Target, a ubiquitin-like domain-containing protein from Actinomycetes: MRVYLFGCASDDFLARVVVTPSERTVAQLAQQLVAWGLAPERGGSLSVRNEAGDLLDLDSTVSAAGLSNGDVFTVERG

Starting nanobody: QVQLQQSGGGLVQAGGSLRLSCAASGRTSSIYDAGWFRQAPGKEREFVGGIDLYDGTTTYADSVRGRFTISRDDAKATVYLQMNSLKPEDTAVYYCATALYDGDDYSGVSPLIWGQGTQVTVSS

The target site spans a strand surface (including R2, Y4, F6 and R16 through P21), helical residues Q28, L29, Q32 and W36, and loop residues such as R24, L38 and N69. The nanobody meets it with framework residues and its three binding loops, CDR1 to CDR3. Numbering runs sequentially along each chain rather than following an antibody scheme, and every substitution is in the nanobody. All structures and binding outcomes here are predicted, not measured.

## Serine at 106

Problem: What does Y106->S do in CDR3?

Solution: Predicted affinity is about the same, so tyrosine stays. It has no consistent contact with the target, and serine only grazes target R24, suggesting that the ring contributes little.

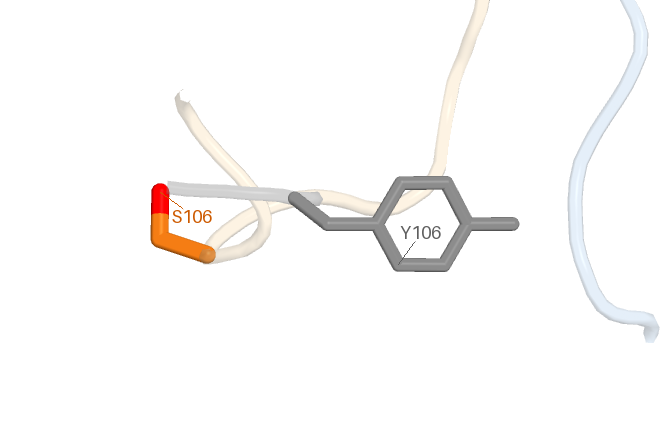
Y106->S with the old binder overlaid on the new pose, old side chain gray and new orange; target residues, blue elsewhere, are too distant to draw. Here and below, any dashes link polar atoms that lie close in one sampled model; a bond that most other predictions lack is treated as absent in the text.

## Isoleucine at 50

Problem: How does G50->I fare in CDR2?

Solution: The candidate is predicted to bind more weakly and is dropped. Glycine just brushes target Y4, while isoleucine leaves the binder's placement uncertain. A rigid, branched side chain may fit poorly here.

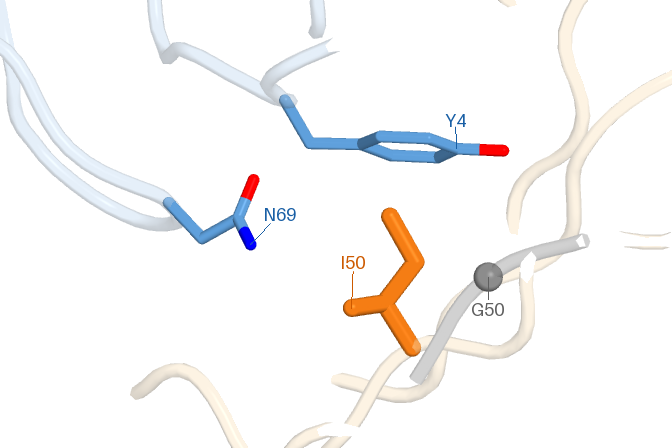
G50->I beside target Y4 and N69.

## Asparagine at 107

Problem: Does S107->N in CDR3 change anything?

Solution: The modelled interface is about as good as before, and serine remains. Both residues make a backbone hydrogen bond with target R24, which may explain why either small polar side chain serves.

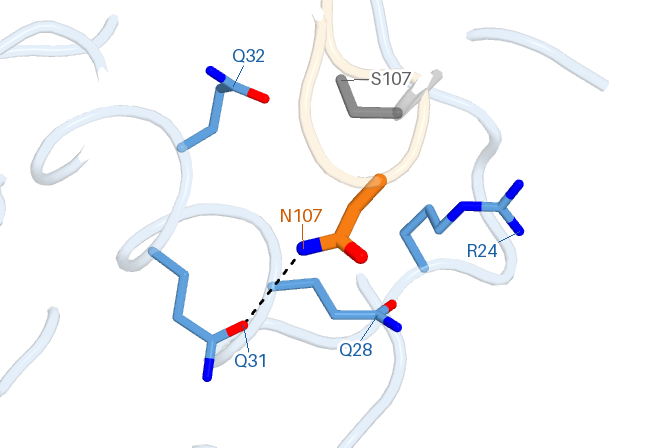
S107->N with target R24, Q28, Q31 and Q32.

## Leucine at 111

Problem: What follows from P111->L in CDR3?

Solution: This candidate is predicted to bind more tightly and becomes the best design so far. Proline rests against target W36, and leucine keeps that contact while reaching R16 and L38. Its longer hydrocarbon side chain probably covers more nonpolar surface, including the stalk of the arginine.

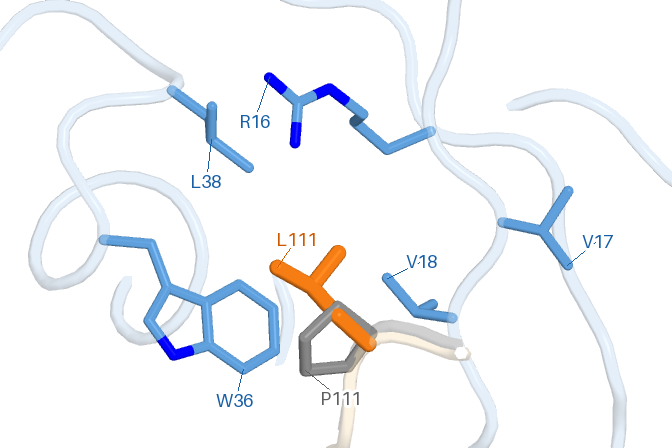
P111->L with target R16, W36 and L38.

## Isoleucine at 109

Problem: What does an extra carbon, V109->I, do in CDR3?

Solution: The modelled interface improves, and isoleucine is carried forward. Valine nestles among target V18, T20, L29, Q32 and W36. Isoleucine gives up V18 but adds R24 and Q28, apparently filling the pocket between strand and helix more fully.

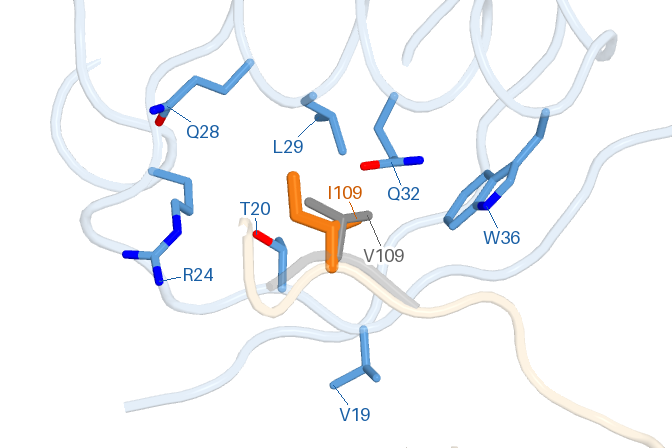
V109->I among target T20, R24, Q28, L29, Q32 and W36.

## Tryptophan at 109

Problem: How does the same position take I109->W?

Solution: Predicted affinity is far lower, so isoleucine stays. Its close fit against the target's helix gives way to a complex that cannot be modelled reliably. The double ring is probably too large for the pocket.

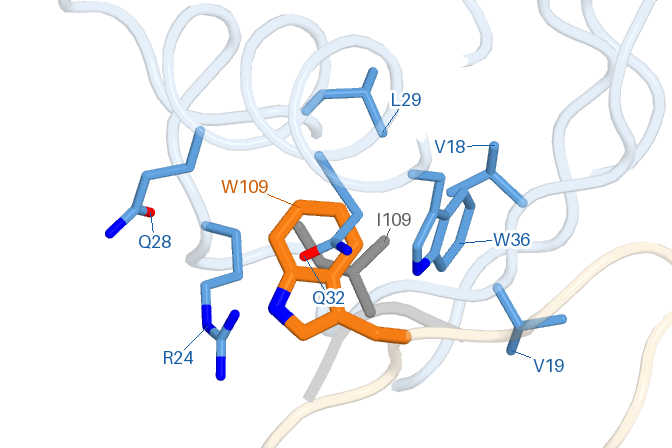
I109->W near target R24, L29, Q32 and W36.

## Leucine at 52

Problem: What is the effect of D52->L in CDR2?

Solution: It is expected to hurt badly and is discarded. Aspartate forms a salt bridge with target R2. Leucine has a similar shape but no charge, and no dependable binding arrangement emerges, which suggests that the charge pairing matters.

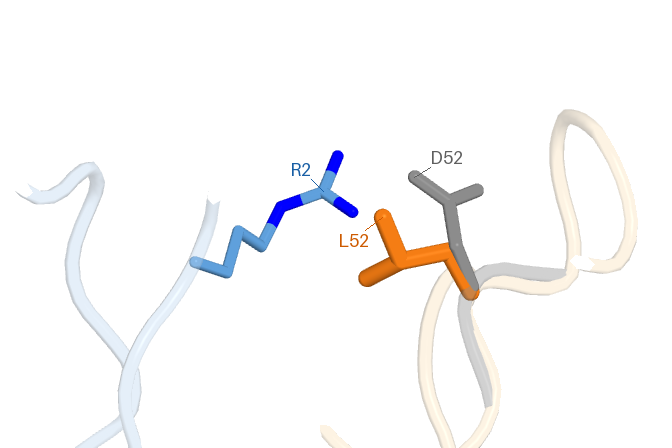
D52->L laid onto the earlier design's pose, beside target R2.

## Positions 32, 110, 111 and 112

Problem: How does Y32->D/S110->K/L111->F/L112->F, spanning CDR1 and CDR3, compare?

Solution: The modelled interface deteriorates sharply, and none is kept. Aspartate loses the tyrosine's packing against target R2. Lysine preserves the backbone pairing with target V19 but brings positive charge near R2. Both phenylalanines retain the leucines' contacts, with F112 adding target V18, while binder A34 loses its backbone hydrogen bond to target Y4. The losses and repulsion are plausible causes, but no substitution can be singled out.

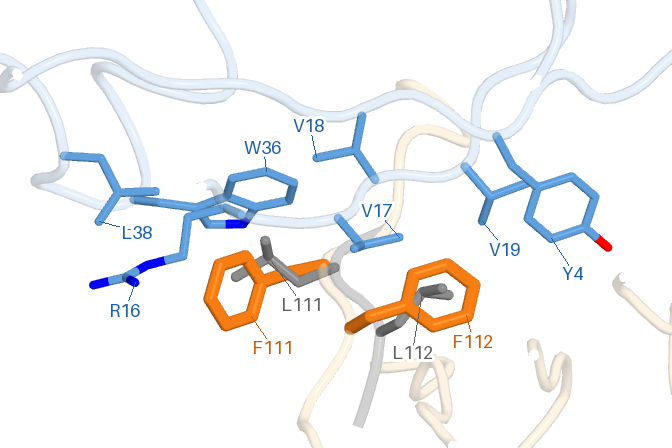
L112->F and L111->F with target Y4, R16, V17, V19, W36 and L38.

## Positions 52, 106, 109 and 112

Problem: What comes of D52->T/Y106->W/I109->T/L112->F in CDR2 and CDR3?

Solution: The candidate is predicted to bind much more weakly and is set aside. Its position on the target is unresolved. The threonines remove the charge paired with target R2 and make the pocket residue smaller and more polar. Either could be costly, though the added aromatic rings may also contribute.

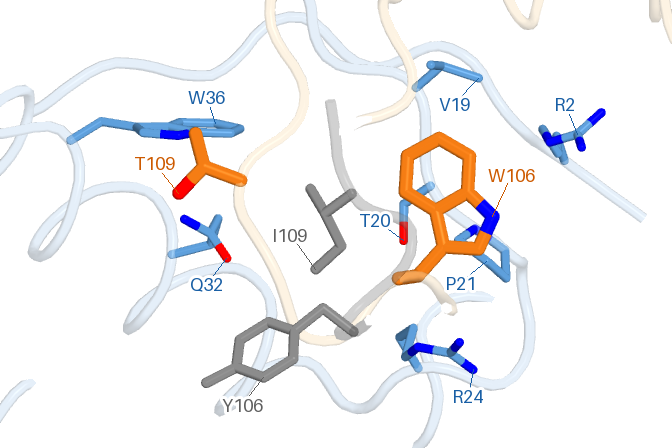
I109->T and Y106->W laid onto the earlier design's pose, with target R2, T20, R24, Q32 and W36.

## Aspartate at 106

Problem: Does a negative charge from Y106->D matter in CDR3?

Solution: Predicted affinity is essentially unchanged, and tyrosine is retained. Where the ring has no lasting contact, aspartate only skims target R24 and forms no salt bridge. The position seems too peripheral for charge to count.

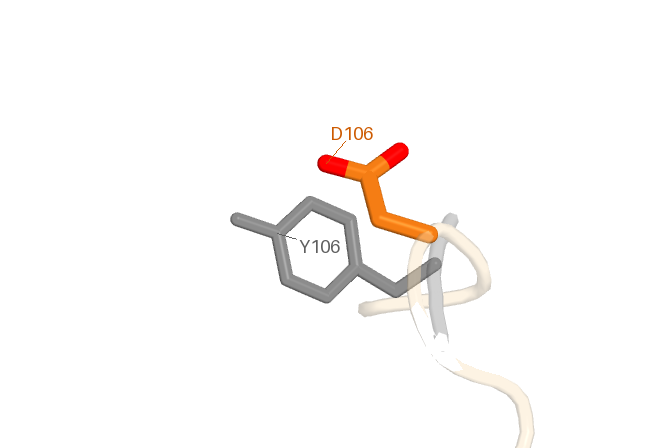
Y106->D, with no target residue near enough to draw.

## Positions 34, 110, 111 and 112

Problem: What happens with A34->L/S110->D/L111->W/L112->I in CDR1 and CDR3?

Solution: The set is expected to hurt greatly and is dropped. The original residues hydrogen-bond through the backbone with target Y4, V17 and V19, and pack against the strands and W36. The candidate has no trustworthy docked structure. Added bulk or altered branching may disturb that close fit, but the culprit is unknown.

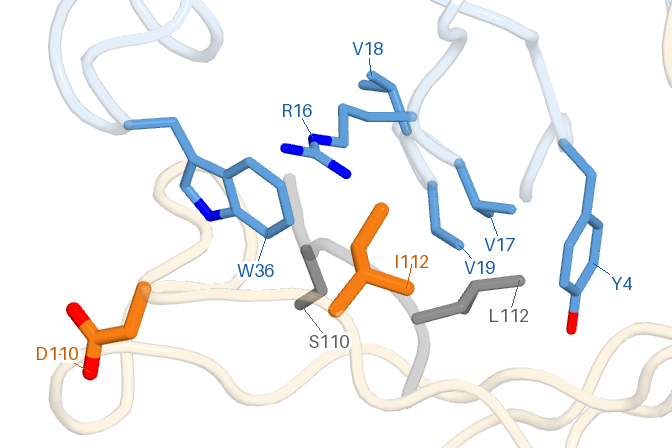
L112->I and S110->D with target Y4, V17, V18 and V19.

## Asparagine at 59

Problem: How does T59->N play out in CDR2?

Solution: Predicted affinity is lower, so threonine stays. It lightly touches target Y4 and N69, whereas asparagine brushes M1, R2 and N69. Such faint contacts do not explain the decline.

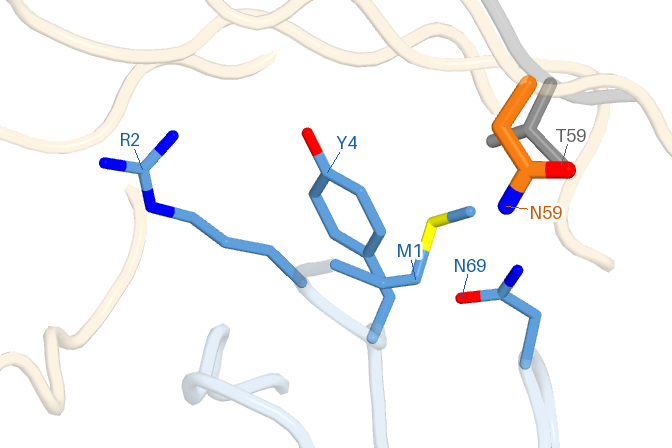
T59->N near target M1, R2, Y4 and N69.

## Positions 50, 106, 107 and 110

Problem: What does G50->R/Y106->S/S107->N/S110->H do across CDR2 and CDR3?

Solution: The candidate is predicted to bind much more tightly and becomes the best design so far. Where glycine hardly reached target Y4, arginine lies against both Y4 and R2, despite sharing the latter's charge. Binder G35 also gains a backbone hydrogen bond to target Y4. S106 merely grazes target Q32, and N107 keeps the backbone bond to target R24 but loses serine's bond to Q32. H110 preserves the backbone pairing with target V19.

The substitutions at 106 and 107 were neutral alone, which points toward R50 or H110, though neither is isolated. Arginine's flexible chain and flat tip may lie along the target's tyrosine in a way isoleucine cannot.

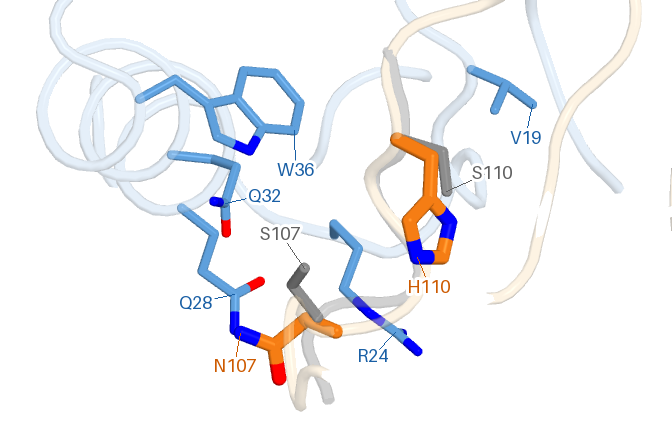
S110->H and S107->N with target V19, R24, Q28, Q32 and W36.

## Glutamine at 52

Problem: Can CDR2 take the polar substitution D52->Q?

Solution: Predicted affinity is much lower, and aspartate remains. Glutamine can hydrogen-bond but cannot replace the salt bridge to target R2, and the binding geometry becomes uncertain. As with leucine, the missing negative charge is the likely cause.

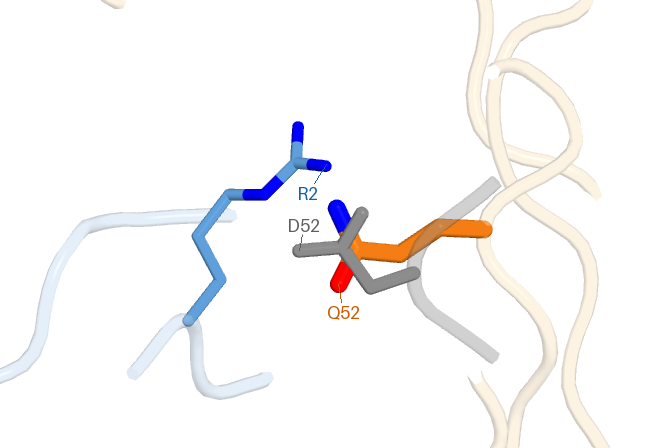
D52->Q beside target R2.

## Positions 107, 109, 110 and 111

Problem: What if N107->S/I109->V/H110->S/L111->P restores the starting residues at these CDR3 positions?

Solution: The modelled interface deteriorates greatly, and the reversions are discarded. The serines keep the backbone bonds to target R24 and V19. Valine trades target R24 and Q28 for V18 and W36, and proline loses R16 and L38. Elsewhere, binder G35 and L112 lose backbone bonds to target Y4 and V17, and R50 stops packing against target R2. This fits the earlier gains at 109 and 111, and suggests that CDR3 influences how the whole binder sits.

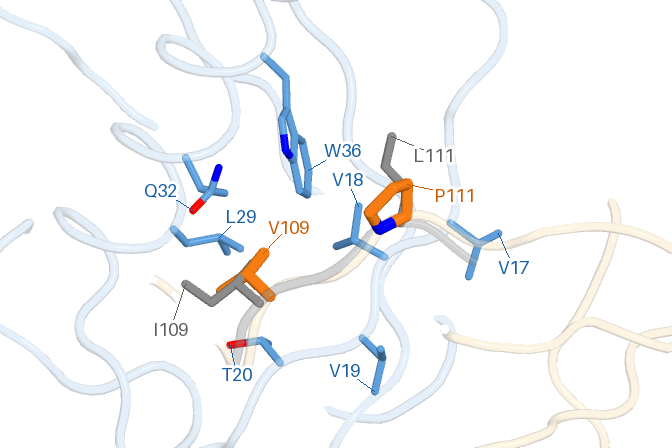
I109->V and L111->P with target V18, T20, L29, Q32 and W36.

## Positions 99, 107, 108 and 112

Problem: How does A99->S/N107->S/G108->S/L112->D affect CDR3?

Solution: The candidate is predicted to bind far more weakly and is not kept. No convincing complex emerges. Beforehand, A99 and G108 only skirt the target around V19, N107 bonds with target R24, and L112 packs against target Y4, V17 and V19. Putting a charge on that nonpolar patch is the likeliest problem, although it is not tested alone.

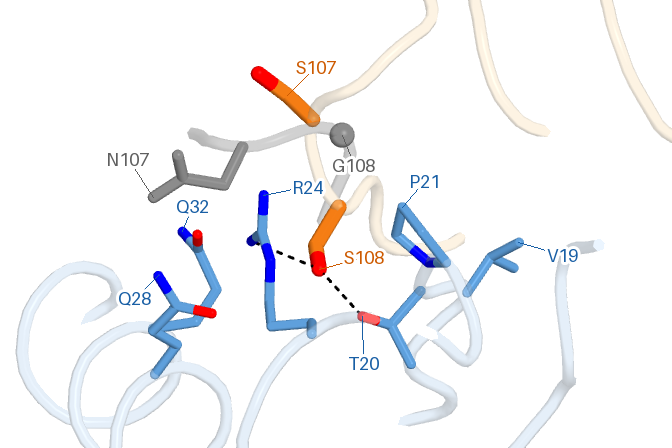
G108->S and N107->S with target V19, T20, P21 and R24.

## Glutamate at 100

Problem: What does L100->E do in CDR3?

Solution: Predicted affinity holds about level, and leucine stays. Neither side chain engages the target consistently, which probably explains why such different chemistry is tolerated.

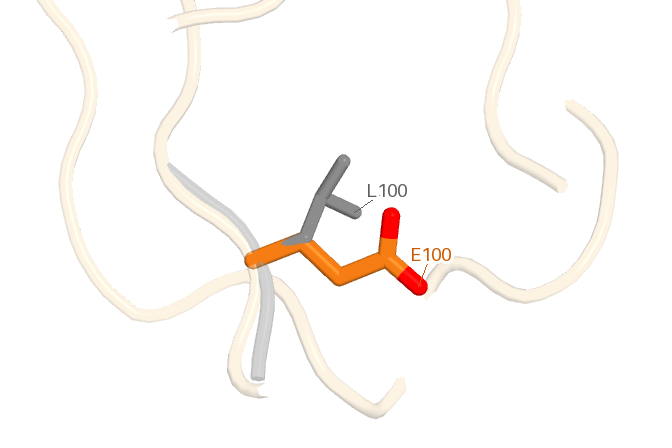
L100->E, with no target residue within drawing range.

## What the target wants

The best design overall carries G50->R/Y106->S/S107->N/V109->I/S110->H/P111->L and is predicted to bind far more tightly than the start, with a confidently modelled interface.

Final nanobody: QVQLQQSGGGLVQAGGSLRLSCAASGRTSSIYDAGWFRQAPGKEREFVGRIDLYDGTTTYADSVRGRFTISRDDAKATVYLQMNSLKPEDTAVYYCATALYDGDDSNGIHLLIWGQGTQVTVSS

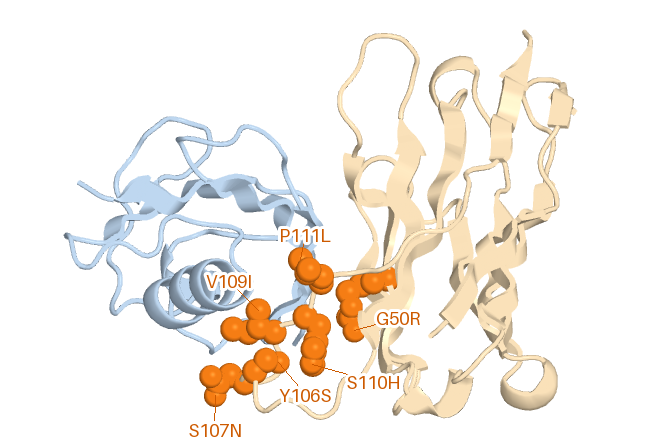
The final complex, with the target pale blue, the binder pale orange and side chains that differ from the start as orange spheres.

The predictions favor medium-sized aliphatic side chains in CDR3: isoleucine at 109 for the pocket by target L29 and Q32, and leucine at 111 against target R16, W36 and L38. They also support keeping L112 on target Y4, V17 and V19, though it was only changed in combinations.

At target R2, they favor aspartate at binder position 52, alongside the salt bridge from binder D33. R50 and H110 belong to the best combination, with their separate contributions unresolved. Backbone bonds to target Y4, V17, V19 and R24 and framework packing from binder F37, R45, F47 and W114 complete the modelled interface.

Positions 100 and 106 look permissive, and 107 accepts serine or asparagine. The predictions argue against an uncharged residue at 52, tryptophan at 109, isoleucine at 50, asparagine at 59 and, less certainly, a charge at 112.